# Designing a minibinder against SmtB

The target is the transcriptional repressor SmtB from Methanobacteriaceae.

Target sequence: MDNQKDIFNVGEDVCSINLVHEKSVKNAKKALLTEDVYTDLSDTFRIFGNPTRLKIMSLLAVEDLCVCDISEALSMSQSAVSHQLRTLRGQNLVKFKKEGKQARYSLSDRHVVEILKIGIEHVLE

Starting binder: DSDDEEDIELYDIFLDVYDEALAQGGLSPETERKFQILYDEFRERMDPDSDFFRQFLVQWRELRAR

The two are predicted to dock like this:
């Protein structure tokens, strides 16, 4: 019966086996940003992490649309669409512009478009 | 534009009342009164043919039909 010994418990030392590569860790830590950036980034990805919101953003990556257009395209009620757009606006992922009597929505900027596009490309690989 | 901000704020208030009505299983005398107040405010601020006003009316009508 061949069993591997627990290397974390060799001899009388319990944790002495965990060898940290200090140079690599020091270099890797240089890539860290401030905590606020990671909080904001996490919140942004949380809002992305919903299939319905991803579909809405996919439509808006192609055309500027009103609530009625999105409702038709996704077979959703207008209140459900409006609620999703409110959530997306709160994270600055979409914006709207009044054009005469129309309120047309778009993705907030080029970065939002690229994040969505790259995420889709990754999934489709 | 500050008018765009006021319009979307009013629309978001409508969404809150809509959610309240759904949580109660449909329109109640209280939420009906709130929608009537919202209607007066939409009328004062917006063209009845505007997207926000039309979307408000469509969704209010849907609640009334329940």

All structures and outcomes here are computed predictions, untested by experiment.

## Phe52→Leu + Gln59→Met

In the binder's third helix, Phe52 rests against target Phe96 and Ala103, while Gln59 lies on target Gln78 and Ser79, hydrogen-bonding to the latter's backbone. The variant is far superior by the score and becomes the working design. Both new residues keep their partners, though the hydrogen bond goes, and binder Asp4 gains one to target Lys98's backbone. Flexible nonpolar side chains may fit better here.

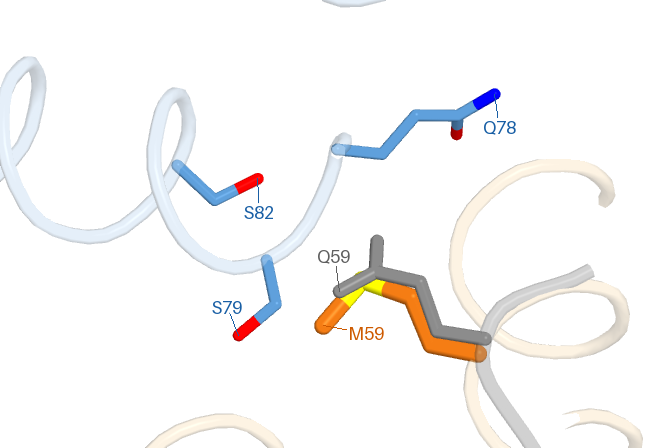
Gln59→Met beside target Gln78, Ser79 and Ser82, with the old side chain gray, the new orange and target residues blue. Dashes in these pictures mark polar contacts in a single prediction; some don't hold up in repeat predictions, and the text doesn't count them.

## Asp3→Tyr + Asp16→Pro + Ser50→Asn + Leu52→Val

First-helix Asp3 and Asp16 form salt bridges with target Lys98 and Arg86. Loop residue Ser50 touches target Lys101, and Leu52 meets Phe96 and Ala103. The modelled interaction gets much weaker, with no reliable placement of the binder. Two charges are gone, and proline probably disrupts the helix.

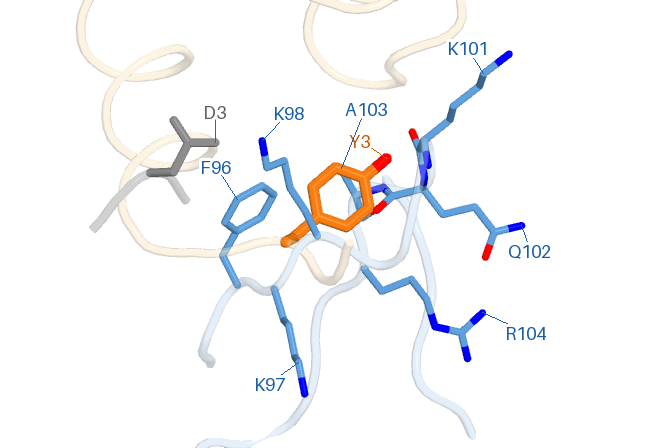
Asp3→Tyr overlaid on the earlier pose, near target Phe96, Lys98 and Lys101.

## Asp3→Tyr + Asp12→Tyr + Gln55→Val

Asp3 pairs with target Lys98, first-helix Asp12 with Arg89, and third-helix Gln55 leans on Val67. By the score, this variant is far inferior. Its docking is uncertain, plausibly because tyrosines cannot replace acids opposite a positive surface.

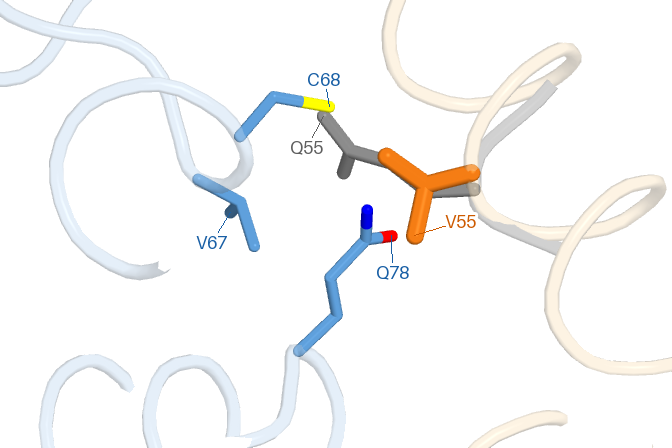
Gln55→Val near target Val67, Cys68 and Gln78.

## Asp7→Gln + Ser50→Trp

Asp7, in the first helix, makes a salt bridge with target Lys98, and Ser50 adjoins Lys101. Predicted binding weakens sharply, and no dependable arrangement emerges. Lost charge or tryptophan's bulk could be responsible.

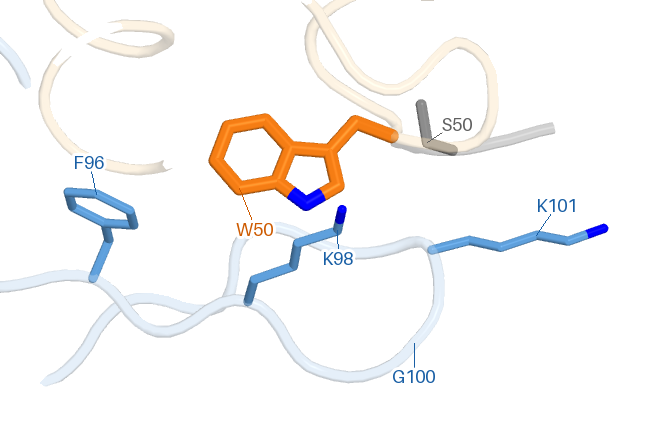
Ser50→Trp near target Phe96, Lys98, Gly100 and Lys101.

## Leu52→Glu + Val58→Ser

Leu52 covers target Phe96 and Ala103, while third-helix Val58 only grazes Gln78. The result is far inferior by the score, and the model cannot place it confidently. Burying a carboxylate against a nonpolar patch is the likely cost.

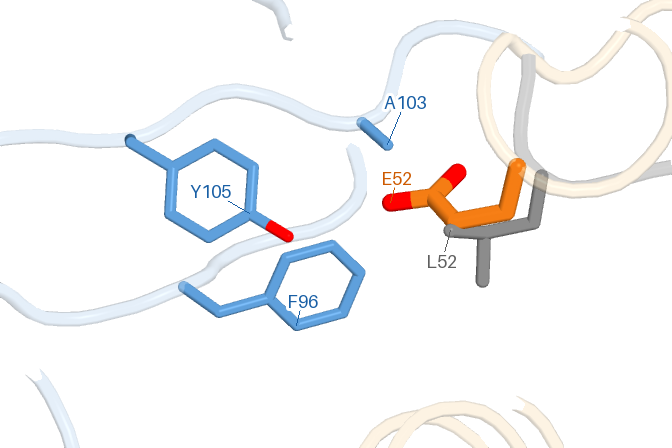
Leu52→Glu overlaid on the earlier pose, by target Phe96, Ala103 and Tyr105.

## Ile8→Phe + Ser50→Gln

First-helix Ile8 sits against target Arg89 and Phe96, and Ser50 against Lys101. The modelled interaction becomes far weaker. The binding geometry is unresolved, so crowding by the new ring is only a guess.

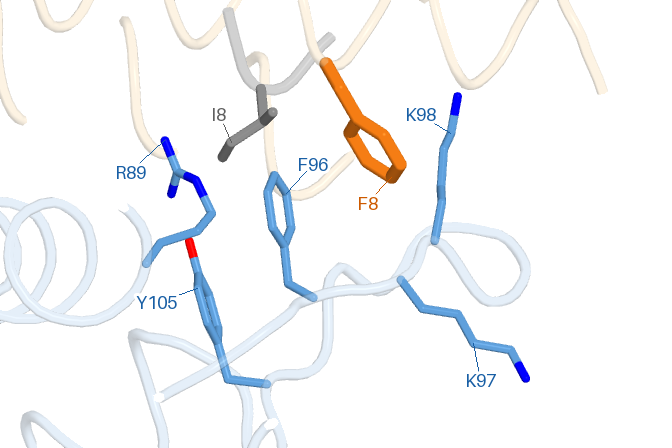
Ile8→Phe near target Arg89, Phe96 and Lys98.

## Asp3→Met + Asp19→Glu + Ser50→Ala + Leu52→Phe

Asp3 pairs with target Lys98, and first-helix Asp19 hydrogen-bonds to His83. Ser50 borders Lys101, and Leu52 contacts Phe96 and Ala103. The score rates the combination far inferior, with no trustworthy pose. The starting binder accommodates Phe52, so its return alone probably does not explain this.

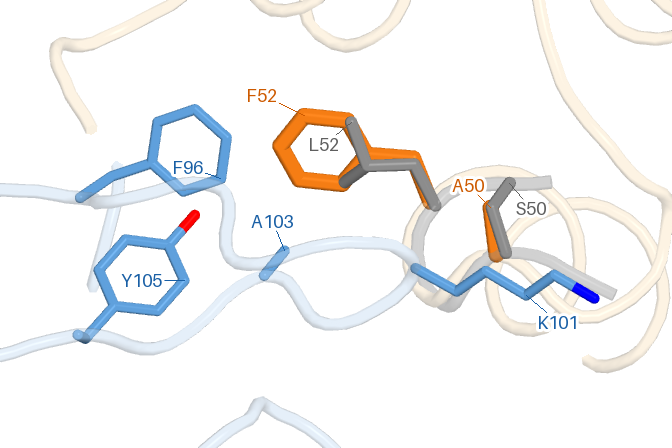
Leu52→Phe + Ser50→Ala near target Phe96, Lys101, Ala103 and Tyr105.

## Leu15→Asn + Gln55→Met

First-helix Leu15 nestles against target Ser82 and Arg86, and Gln55 against Val67. Again the modelled interaction gets much weaker, leaving the binder's position unclear. Asparagine may be too polar to replace leucine's packing.

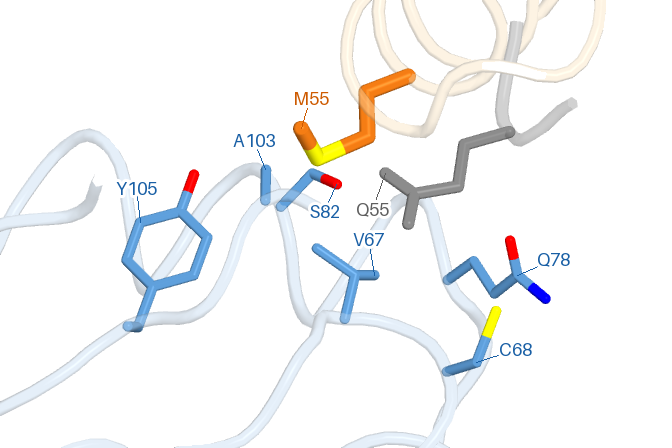
Gln55→Met near target Val67, Gln78 and Ser82.

## Asp12→Glu + Gln55→Asn

Asp12 touches target Arg86 and pairs with Arg89, while Gln55 contacts Val67. This variant is superior by the score and becomes the working design. Glu12 keeps both contacts and adds a backbone hydrogen bond with Arg86, and binder Glu5 now pairs with Arg89. Asn55 merely brushes the target, suggesting that the longer acid contributes more.

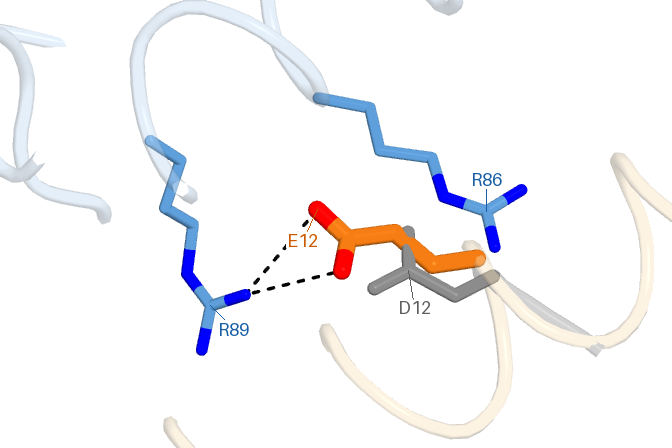
Asp12→Glu beside target Arg86 and Arg89.

## Tyr11→His + Tyr18→Phe + Asp47→Pro + Ser50→Asp

On the first helix, Tyr11 hydrogen-bonds to target Ser82 and Tyr18 rests on Ser79. In the loop, Asp47 forms a salt bridge with target Lys101, which Ser50 also touches. The modelled interaction gets stronger, and all four mutations carry forward.

His11 meets Phe96 instead, Phe18 stays on Ser79, and Pro47 and Asp50 lie against Lys101. Asp50 gains a salt bridge to Lys98, and binder Glu12 one to Arg86. These may outweigh the bonds lost, including those from binder Asp4 and Glu5.

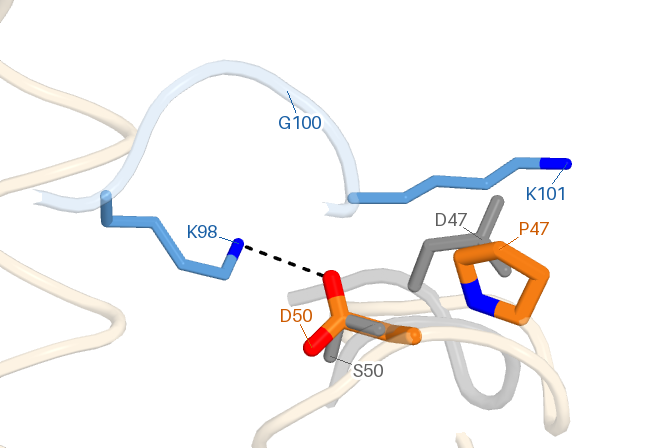
Ser50→Asp + Asp47→Pro near target Lys98, Gly100 and Lys101.

## Asp19→Glu + Asp49→Glu

Asp19 now pairs with target Arg86, and loop residue Asp49 with Lys101. The score is essentially unchanged, so the working design stays. Glu49 preserves its salt bridge, while Glu19 only skims His83 and Arg86. Both positions appear tolerant of a longer acid.

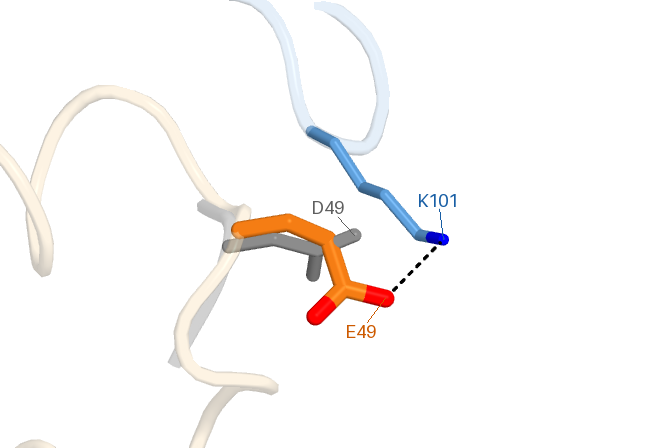
Asp49→Glu beside target Lys101.

## Ile8→Glu + Glu44→Arg + Asn55→Gln

Ile8 contacts target Phe96 and Lys98, and second-helix Glu44 has no consistent partner. Asn55 by now touches target Val67 and hydrogen-bonds to Gln78. Superior by the score, this becomes the working design.

Glu8 retains the packing and hydrogen-bonds to Lys98's backbone. Gln55 stays on Val67 but bonds to Ser82, and binder Asp4 reaches target Gly100's backbone. Arg44 makes no lasting contact, so the new hydrogen bonds are the likelier explanation.

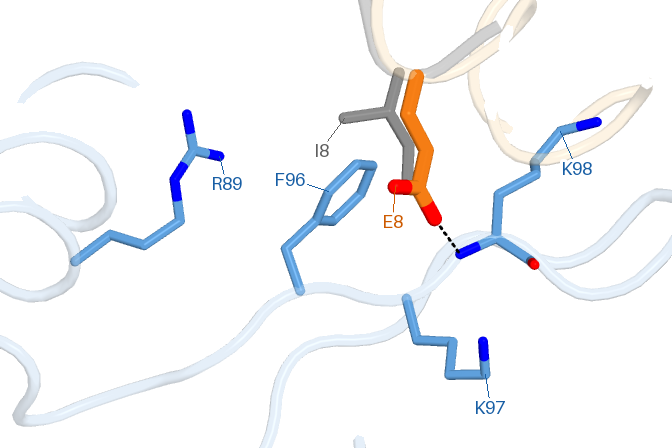
Ile8→Glu near target Arg89, Phe96, Lys97 and Lys98.

## Pro47→Thr + Glu62→Thr

Pro47 leans on target Lys101. Third-helix Glu62 lies against target Ser77 and Gln78, hydrogen-bonding to Ser79 and to the backbones of Gln78 and Ser79. The modelled interaction weakens greatly. Thr47 hardly reaches Lys101, Thr62 disengages, and binder Met59 loses a contact with target Ser82. Threonine is probably too short to replace glutamate's hydrogen bonds.

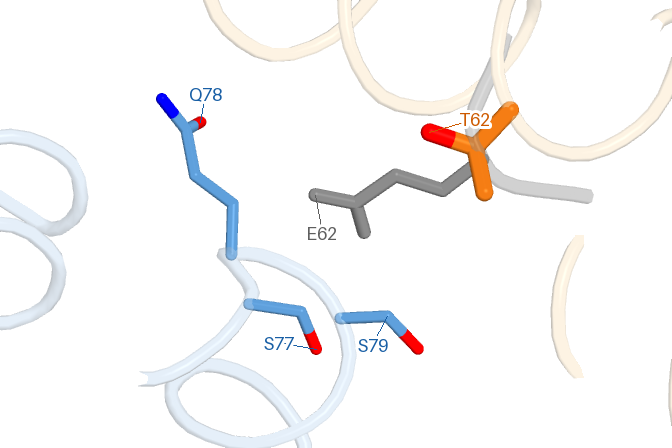
Glu62→Thr near target Ser77, Gln78 and Ser79.

## Glu8→Met + Leu52→Ala

Both old residues contact target Phe96 and Lys98. Glu8 also bonds to Lys98's backbone, and Leu52 reaches Ala103. The variant is inferior by the score. Met8 packs similarly but lacks the hydrogen bond, and Ala52 keeps only Lys98, which binder Met46 now also touches. Alanine likely leaves the nonpolar patch underfilled.

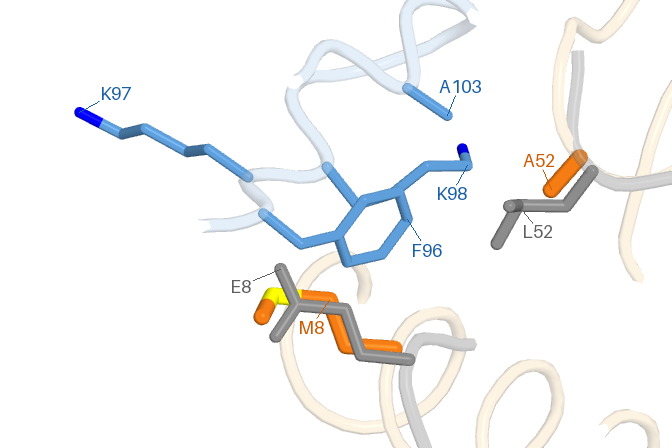
Glu8→Met + Leu52→Ala near target Phe96, Lys98 and Ala103.

## Glu12→Gln + Leu15→Asp + Asp50→Tyr + Asp51→Glu

Glu12 pairs with target Arg86 and Arg89, Leu15 rests on Arg86, and Asp50 pairs with Lys98. Third-helix Asp51 hydrogen-bonds to the backbones of target Lys101 and Ala103. Predicted binding is much weaker, with no convincing docked structure. Removing the salt bridges is one plausible cause among several.

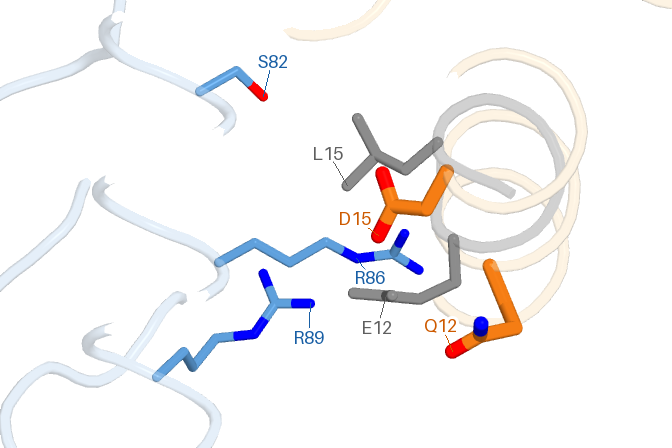
Leu15→Asp + Glu12→Gln overlaid on the earlier pose, by target Ser82, Arg86 and Arg89.

## Glu8→Phe + Leu15→Ile + Phe18→Tyr

Glu8 contacts target Phe96 and bonds to Lys98's backbone, Leu15 touches Arg86, and Phe18 touches Ser79. The score ranks this variant far inferior. Ile15 and Tyr18 keep their partners, and Tyr18 adds a hydrogen bond. Phe8, however, trades Lys98 for Arg89, while binder Glu12 loses Arg89, His11 loses Phe96 and Asp4 loses Gly100. The ring may displace its neighbours, consistent with the earlier Phe8 variant.

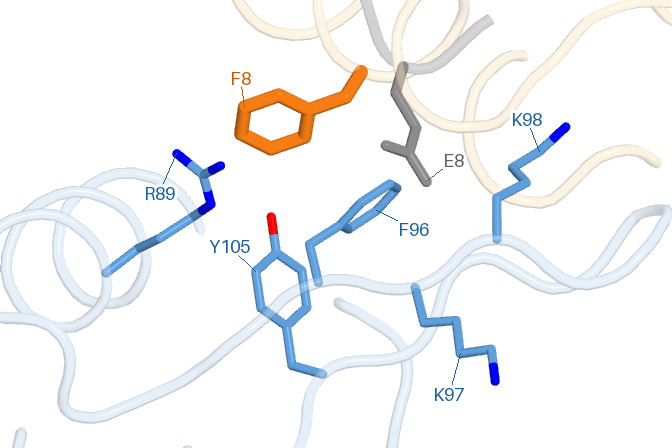
Glu8→Phe near target Arg89, Phe96 and Lys98.

## The final design

The best design is the one formed by Ile8→Glu + Glu44→Arg + Asn55→Gln. It has a confidently predicted interface and is far superior to the start by the score.

Final binder: DSDDEEDEELHEIFLDVFDEALAQGGLSPETERKFQILYDEFRRRMPPDDDLFRQFLVMWRELRAR

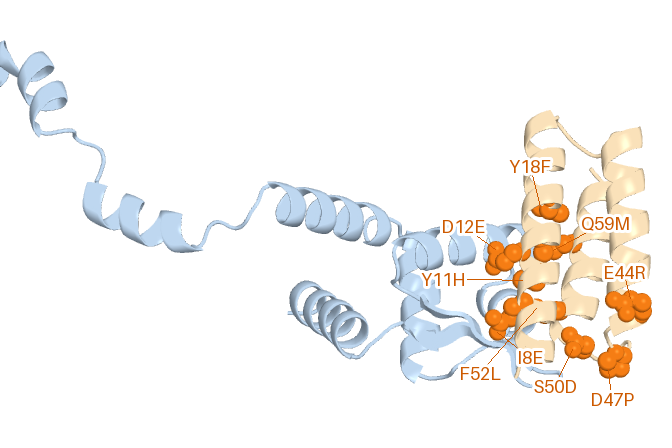
The final complex, with the target pale blue, the binder pale orange and side chains differing from the start as orange spheres.

## What SmtB wants from a binder

The predictions favor acids facing the target's basic residues: binder positions 12, 16 and 19 for the Arg86 and Arg89 patch, 7 and 50 for Lys98, and 49 for Lys101. Binder Asp4, Glu8, Asp51 and Glu62 add hydrogen bonds to the target backbone, and Gln55 bonds to Ser82.

They also favor moderate-sized nonpolar residues: binder Leu52 on target Phe96 and Ala103, Leu15 along Arg86, and Met59 over Gln78 and Ser79.

Because every variant combines mutations, individual preferences remain inferences. The results argue against removing interface acids, putting proline within the first helix, placing phenylalanine at 8, making 15 polar, shrinking or charging Leu52, and shortening Glu62.